# Mutating a nanobody against archaemetzincin

The target, archaemetzincin: MTYERVFIRLAAAGDFDKKFLFDFQKELQNTLYDNGIKATCFYNNSGTIEVDKIPSGAYTSHIGKYNTQILFSYGQEKREDSMKKLGKADVLLKVLVIVDVEIFKKGFTGLLFGEAEVGKDIAIISTAPLENHFKSAFLIKERALKEALHELGHTLGLDHCKNPGCAMNVSKDIYDIDEKKKKYCIDCLNILFNGHR

The starting nanobody (VHH): EVKLVESGGGLVQPGGSLRLSCAASGFIFSRYLMGWYRQTPGKQRDLVADILTPELTYYGDSVKGRFTISRDNTKNTVYLQMNSLKPEDTAVYYCARPRGRRGRGASYWGQGTQVTVSS

A model of the two together, with the target as the first chain:
Amino acid sequence: MTYERVFIRLAAAGDFDKKFLFDFQKELQNTLYDNGIKATCFYNNSGTIEVDKIPSGAYTSHIGKYNTQILFSYGQEKREDSMKKLGKADVLLKVLVIVDVEIFKKGFTGLLFGEAEVGKDIAIISTAPLENHFKSAFLIKERALKEALHELGHTLGLDHCKNPGCAMNVSKDIYDIDEKKKKYCIDCLNILFNGHR
Amino acid sequence: EVKLVESGGGLVQPGGSLRLSCAASGFIFSRYLMGWYRQTPGKQRDLVADILTPELTYYGDSVKGRFTISRDNTKNTVYLQMNSLKPEDTAVYYCARPRGRRGRGASYWGQGTQVTVSS
């Protein structure tokens, strides 16, 4: 087991209800804890909820969506801001970028819920493709928690997994997300905590 | 050499309070997450609470609302205020500088201080 504590900056950008963000923060911490990951999630170093404007350069008008490469750069800026304010503290720090707009990446034509590189420090999720006909705040939050667990799993070194219900399953649509559990399977947990499959 | 020295343990009645202290030396204290763990016989050490800054803290579910972690970076000291103590809180309490990004090889522990909650 290589991690004892994880600090996660939640970088929210868009037009979010602060109650949604508060509930998401609390429940993400609990979800990670239930998976054996002792995380402290925060929106800024003062402990308050901070919501930014989405970086203006991310929007691509002929696609009508926001470029994840620009959102990764935004996430990296937020990470460096936190590390500076923490005085170069020796901690494991990840950033989860949360946006409420549709996202895309070059070379991918499917519906994109989020993105992260395996073993890197920035994860992205979007709530826009998680909405349904009823716009239930509870259902959107549950889906966001599952997608966050998936993308943060990548940042912690996990690849995609085919075990039924595992958070690391590939999701092609919102129904695939609904079939997932808010859990890593035992094989993924072994990789996280024991460094092997 | 990293050195962590706990104090403040003892015997207390249910409902009572104790304050644990941990004096740290041998490193730049303000750069590190500091924590309190506890261990009962036959079990693994469990995270009780840790602190990076006053705003960035963590509490185990069984101690939320009863225990408060704090630190004083000018004194290189981390504290655990334990209120409303229960027999289930009986354990050896360890001060720790847990493994961080730089310290991937090892966590550092104090020798432990016994806390006993008994009538």
């Amino acid at each position: 087991m290589t991690y004892e504590r994880v600090f996660i900056r939640l970088a929210a950008a868009g037009d979010f209800d602060k109650k949604f963000l508060f509930d998401f923060q609390k429940e993400l911490q609990n979800t990670l804890y239930d998976n054996g990951i002792k995380a402290t999630c925060f929106y800024n170093n003062s402990g308050t909820i901070e919501v930014d404007k989405i970086p203006s350069g991310a929007y691509t008008s002929h696609i009508g969506k926001y470029n994840t490469q620009i959102l990764f750069s935004y996430g990296q800026e937020k990470r460096e801001d936190s590390m500076k304010k923490l005085g170069k503290a020796d901690v494991l720090l990840k950033v989860l970028v949360i946006v409420d707009v549709e996202i895309f990446k070059k070379g991918f034509t499917g519906l994109l819920f989020g993105e992260a590189e395996v073993g890197k420090d920035i994860a992205i999720i979007s709530t826009a493709p998680l909405e349904n006909h009823f716009k239930s705040a509870f259902l959107i939050k549950e889906r966001a928690l599952k997608e966050a667990l998936h993308e943060l799993g990548h940042t912690l070194g996990l690849d995609h997994c085919k075990n039924p219900g595992c958070a690391m399953n590939v999701s092609k649509d919102i129904y695939d997300i609904d079939e997932k559990k808010k859990k890593y399977c035992i094989d993924c947990l072994n990789i996280l905590f024991n460094g092997h499959r | 050499e990293v050195k962590l020295v706990e104090s403040g343990g003892g015997l207390v009645q249910p409902g009572g309070s104790l304050r644990l202290s941990c004096a740290a030396s041998g490193f730049i204290f303000s750069r590190y997450l500091m924590g309190w763990y506890r261990q009962t016989p036959g079990k693994q050490r469990d995270l009780v609470a840790d602190i990076l800054t006053p705003e960035l803290t963590y509490y185990g579910d069984s101690v939320k609302g009863r225990f408060t972690i704090s630190r004083d970076n000018t004194k290189n000291t981390v504290y655990l205020q334990m209120n409303s103590l229960k027999p289930e809180d009986t354990a050896v309490y360890y001060c720790a500088r847990p493994r961080g990004r730089r310290g991937r090889g090892a966590s550092y522990w104090g020798q432990g201080t016994q806390v006993t909650v008994s009538s």

The site combined target strand residues (Arg5, Phe7, Lys38, Thr40, Phe42), helical Tyr33 and Leu86, and loops around Ser46 and Asp90. The binder's CDR2 covered a hydrophobic patch formed by target Phe7, Phe42, Leu86 and Val91, and its Asp50 made a salt bridge with target Arg5. CDR1 and CDR3 both reached target Asp90.

All structures and binding outcomes here came from a prediction model, and none was measured experimentally. Numbering is sequential along each chain and follows no antibody scheme. Each mutant was built from, and compared with, the best design so far, called the incumbent.

## Y58Q

Y58Q scored far below the starting design. In CDR2, Tyr58 had rested against target Arg5 and Tyr33, and with glutamine there the model could not place the binder reliably. A smaller, polar amide probably replaced the ring's packing surface poorly.

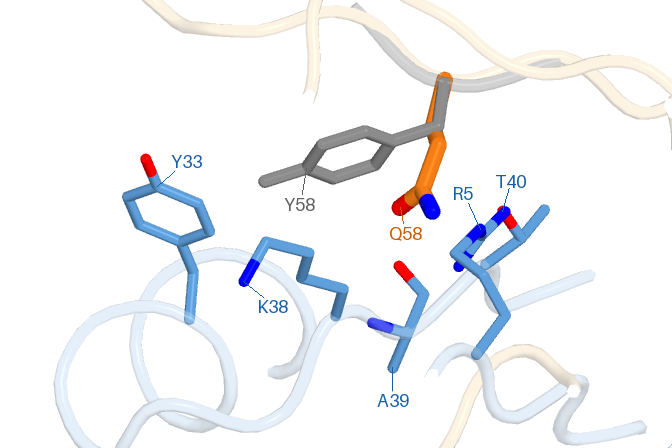
Y58Q laid onto the earlier pose, with the old side chain gray, the new one orange, and target residues including Arg5, Tyr33 and Lys38 blue. In every panel, a dashed line is a polar contact in that particular model; the description keeps to bonds found in a majority of the models.

## L52R + E55L

This CDR2 pair scored far below the incumbent. Binder Leu52 had packed against target Phe7, Leu86 and Val91, and Glu55 against target Ser46, but the mutant had no dependable pose. Putting a charge into the hydrophobic patch was a plausible cost, though this mutant could not separate the two mutations.

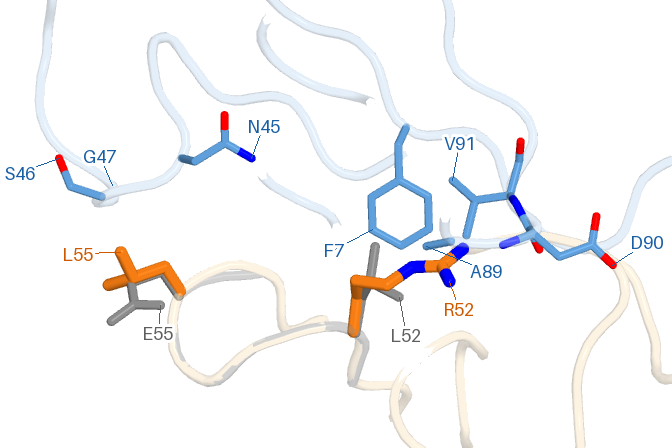
L52R + E55L laid onto the earlier pose, near target Phe7, Ser46 and Val91.

## L52V

With L52V, the design scored far below the incumbent, and no convincing complex emerged. Valine is hydrophobic but a carbon shorter than leucine and branched closer to the backbone, so it may have failed to span target Phe7, Leu86 and Val91.

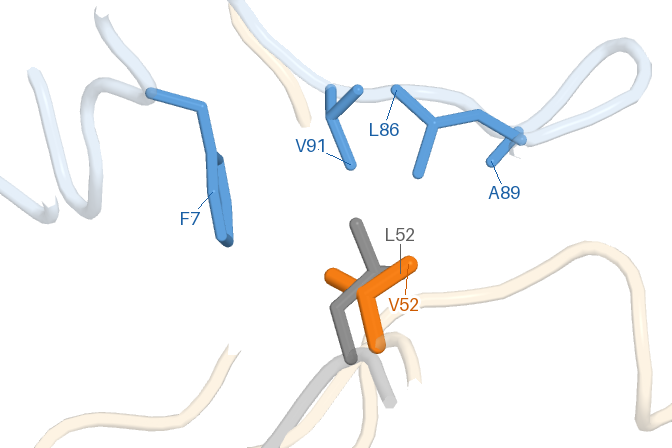
L52V beside target Phe7, Leu86, Ala89 and Val91.

## R31K

R31K, in CDR1, scored above the incumbent and replaced it. Arg31 had shared a backbone-to-backbone hydrogen bond with target Asp90, whereas Lys31 only grazed target Gly87, Ala89 and Asp90. Elsewhere, binder Asp61 gained packing against target Tyr33. The charge was unchanged and the local contact lighter, so the contacts did not clearly explain the gain.

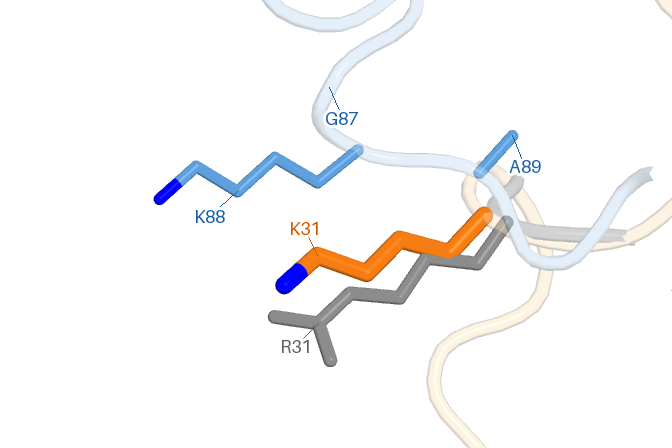
R31K beside target Gly87, Lys88 and Ala89.

## Y58D

Y58D scored far below the new incumbent. Binder Tyr58 had been lying against target Arg5, Tyr33 and Lys38, and the mutant could not be positioned with confidence. Aspartate might seem a match for two basic neighbors, but the result suggested that packing surface mattered more here than opposite charge.

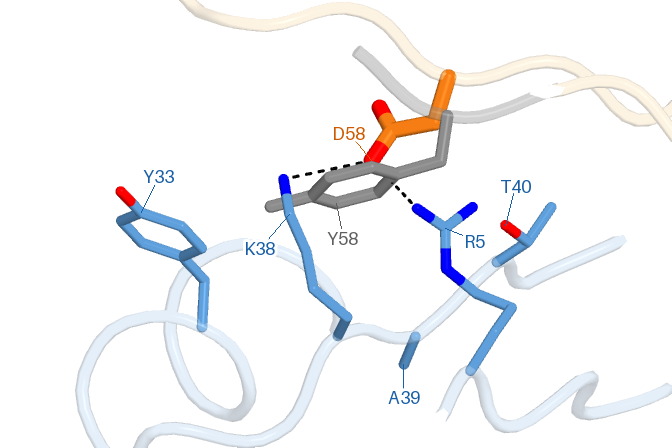
Y58D with target Arg5, Tyr33 and Lys38.

## L52F + E55Q

Together, L52F and E55Q scored below the incumbent. Binder Phe52 met target Lys85 and Leu86, giving up leucine's contacts with Phe7 and Val91, while binder Gln55 kept target Ser46 and added Gly47. The pose shifted, perhaps to accommodate the larger ring, but neither mutation could be blamed alone.

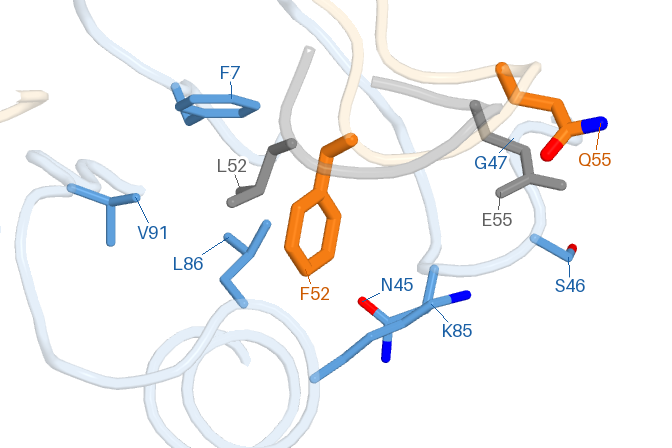
L52F + E55Q among target Phe7, Ser46, Gly47, Lys85 and Leu86.

## L33W

The CDR1 mutant L33W scored far below the incumbent. Binder Leu33 had sat against target Phe7, and tryptophan left the binding mode uncertain. The bulky indole probably lacked room between the two proteins.

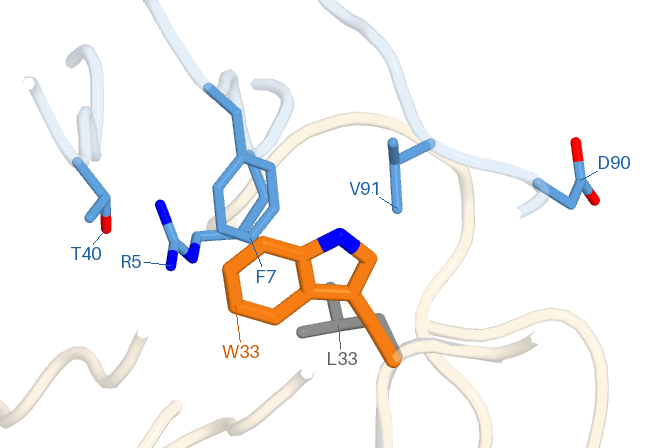
L33W laid onto the earlier pose, near target Arg5, Phe7 and Val91.

## L56W

L56W, in CDR2, scored below the incumbent. Trp56 kept leucine's contacts with target Phe7, Phe42 and Leu86 and added Thr40, Asn45 and Lys85. Binder Tyr32 also reached target Lys88, and binder Gly100 gained a backbone hydrogen bond with target Asp90. However, binder Leu52 lost target Val91, so the broader footprint may have come at the expense of a close fit.

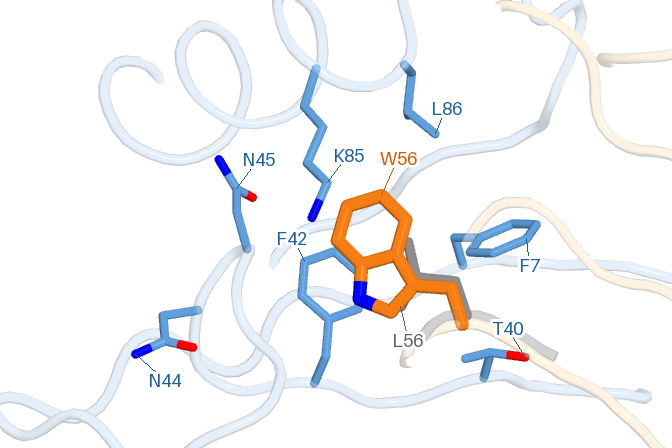
L56W with target Phe7, Thr40, Phe42, Asn45 and Leu86.

## E55L

On its own, E55L scored far below the incumbent. Binder Glu55 had lain against target Ser46, and the leucine version yielded no trustworthy pose. That target loop probably suited a polar neighbor better. The result also meant that the earlier L52R + E55L loss could not be pinned on arginine.

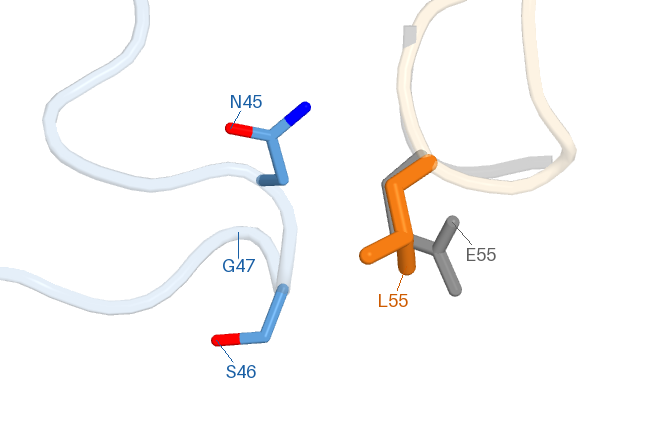
E55L laid onto the earlier pose, beside target Asn45, Ser46 and Gly47.

## G100T

G100T scored above the incumbent and was carried forward with R31K. In CDR3, Gly100 had only brushed target Asp90, while threonine made light contact with target Glu4, Arg5, Asp90, Val91 and Leu92. Binder Arg102 also gained a hydrogen bond to the backbone of target Phe193. Replacing flexible glycine with a branched residue may have steadied the loop.

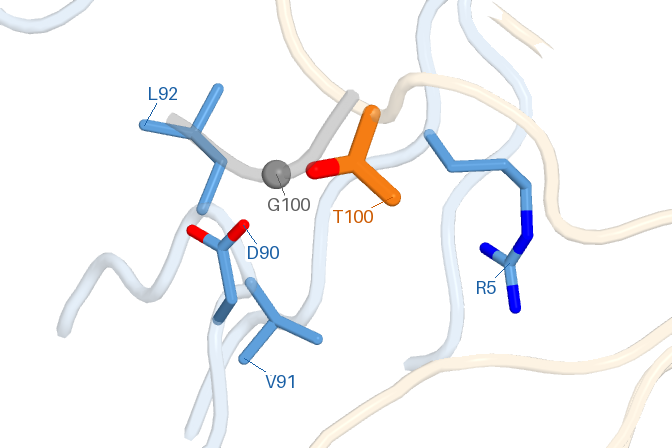
G100T beside target Arg5, Asp90, Val91 and Leu92.

## R101Y

R101Y scored about level with the incumbent and was not kept. Both side chains packed against target Leu92, suggesting that this CDR3 contact did not need a positive charge. Binder Arg102 lost its hydrogen bond to target Phe193 at no evident net cost.

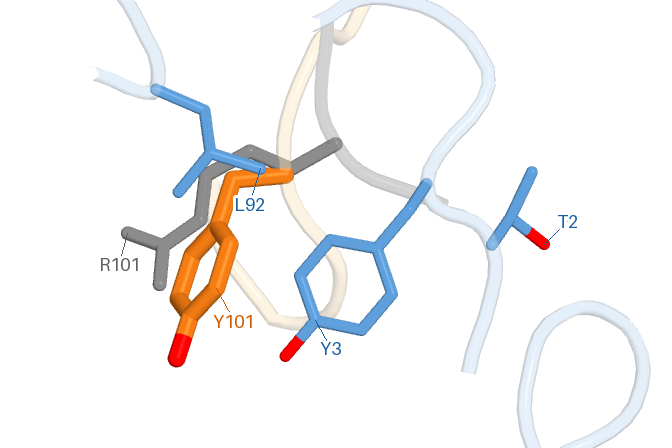
R101Y near target Thr2, Tyr3 and Leu92.

## L52Y

The L52Y mutant scored far below the incumbent. Leucine's packing against target Phe7, Leu86 and Val91 gave way to an unreliable pose. Tyrosine's rigid ring and hydroxyl were probably a poor fit for that nonpolar space.

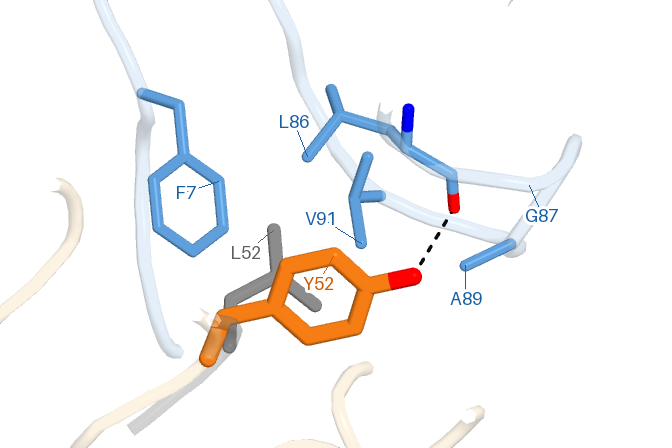
L52Y with target Phe7, Leu86 and Val91.

## T57Q

T57Q, in CDR2, scored far below the incumbent. Both residues merely skimmed target Thr40, and the differences lay elsewhere. Binder Lys31 lost a backbone hydrogen bond with target Asp90 that was present in the incumbent, binder Tyr32 came off Asp90 too, and binder Leu56 left target Leu86. A new backbone bond between binder Thr100 and target Glu4 did not compensate. Thr57 may have helped position the loops.

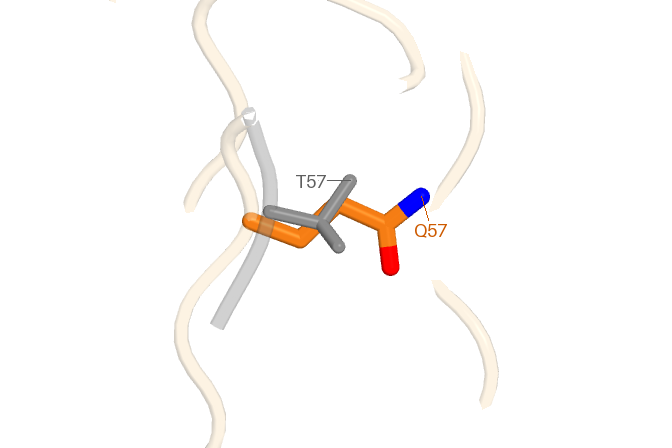
Close-up of T57Q, with no target residue near enough to draw.

## L52I

L52I scored far below the incumbent. Isoleucine reached the same target trio of Phe7, Leu86 and Val91, but CDR1 loosened: Lys31 and Tyr32 lost their contacts with target Asp90, and Leu33 lost target Phe7. CDR3 engaged Asp90 instead, through Thr100 packing and an Arg101 salt bridge. Moving the side chain's branch point apparently disturbed the seating of the neighboring loop.

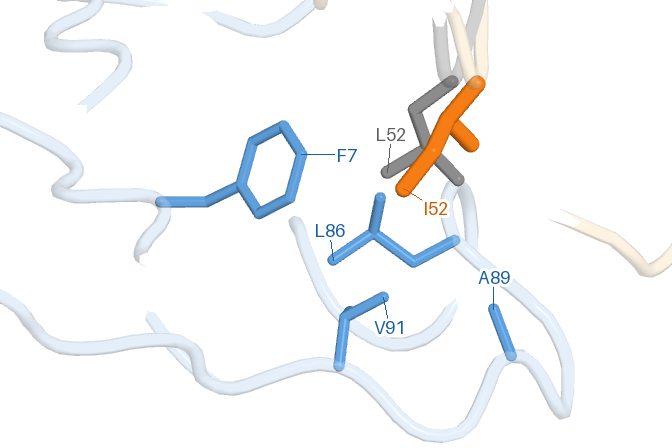
L52I beside target Phe7, Leu86, Ala89 and Val91.

## Y32D + T57S

This double mutant scored far below the incumbent. In CDR1, Tyr32 had packed against target Asp90, whereas Asp32 held no consistent contact. Binder Ser57 lightly touched target Arg5 as well as Thr40. The hydrogen bonds from binder Lys31 to target Asp90 and from binder Arg102 to target Phe193 disappeared. Repulsion between the aspartates was plausible, but neither mutation was tested alone.

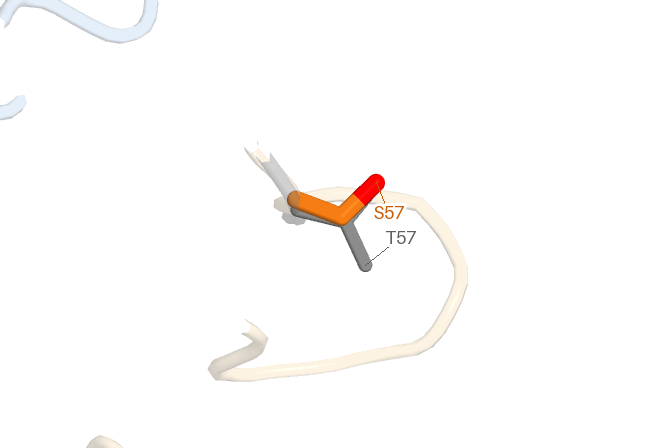
Close-up of T57S, with no target residue near enough to draw.

## T53I + Y58M

The CDR2 pair T53I + Y58M scored above the incumbent and was kept. Binder Ile53 packed against target Leu86, which threonine had hardly reached. Binder Met58 retained target Arg5 and Lys38 and exchanged Tyr33 for Ala39. Meanwhile, binder Leu56 lost target Leu86, and binder Arg102 lost its bond to target Phe193.

Isoleucine plausibly suited the hydrophobic patch better, and methionine may have supplied nonpolar packing that glutamine and aspartate could not. Either mutation, or both, could have driven the gain.

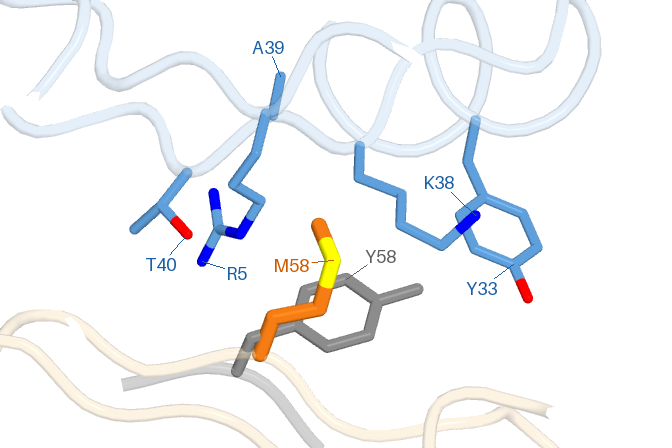
Y58M with target Arg5, Tyr33, Lys38, Ala39 and Thr40.

## R31K + T53I + Y58M + G100T

The best design overall carried these four mutations and scored far above the start, with a confidently predicted interface.

Its sequence: EVKLVESGGGLVQPGGSLRLSCAASGFIFSKYLMGWYRQTPGKQRDLVADILIPELTMYGDSVKGRFTISRDNTKNTVYLQMNSLKPEDTAVYYCARPRTRRGRGASYWGQGTQVTVSS

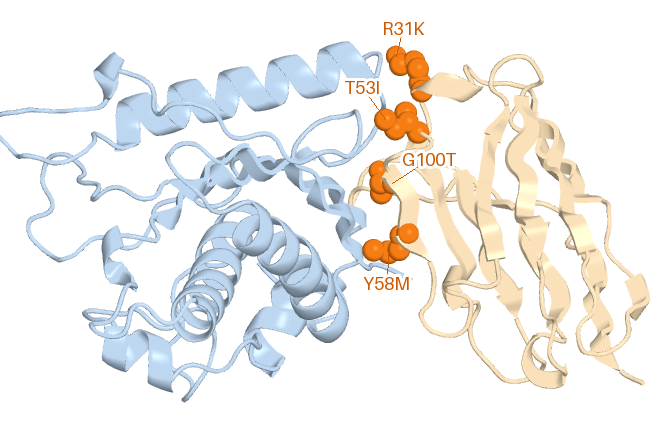
The whole final complex, with the target pale blue, the binder pale orange and the mutated side chains as orange spheres.

## What this target wanted from a binder

The predictions favored moderately sized aliphatic side chains over the target's Phe7, Phe42, Leu86 and Val91 patch, supplied by binder Leu33, Leu52, Ile53 and Leu56. Shape appeared to matter especially at position 52, where even valine and isoleucine fared far worse. Position 58 suited tyrosine or methionine, both able to lie along target Arg5 and Lys38.

Around that core, the favored design kept binder Glu55 at the target's Ser46 loop, Thr57 at target Thr40, and Tyr32 and the Lys31 backbone at target Asp90. Threonine was preferred to glycine at binder position 100, where it ended up against target Arg5. Binder Asp50's salt bridge to Arg5 and framework Leu47's packing against target Lys38 remained, though neither was tested.

The predictions argued against tryptophan at binder positions 33 and 56, replacing Leu52, leucine at 55, glutamine at 57, and glutamine or aspartate at 58. More tentatively, they disfavored an acid at position 32. Added contacts were no guarantee of better predicted binding, particularly when CDR1 lost its hold on target Asp90.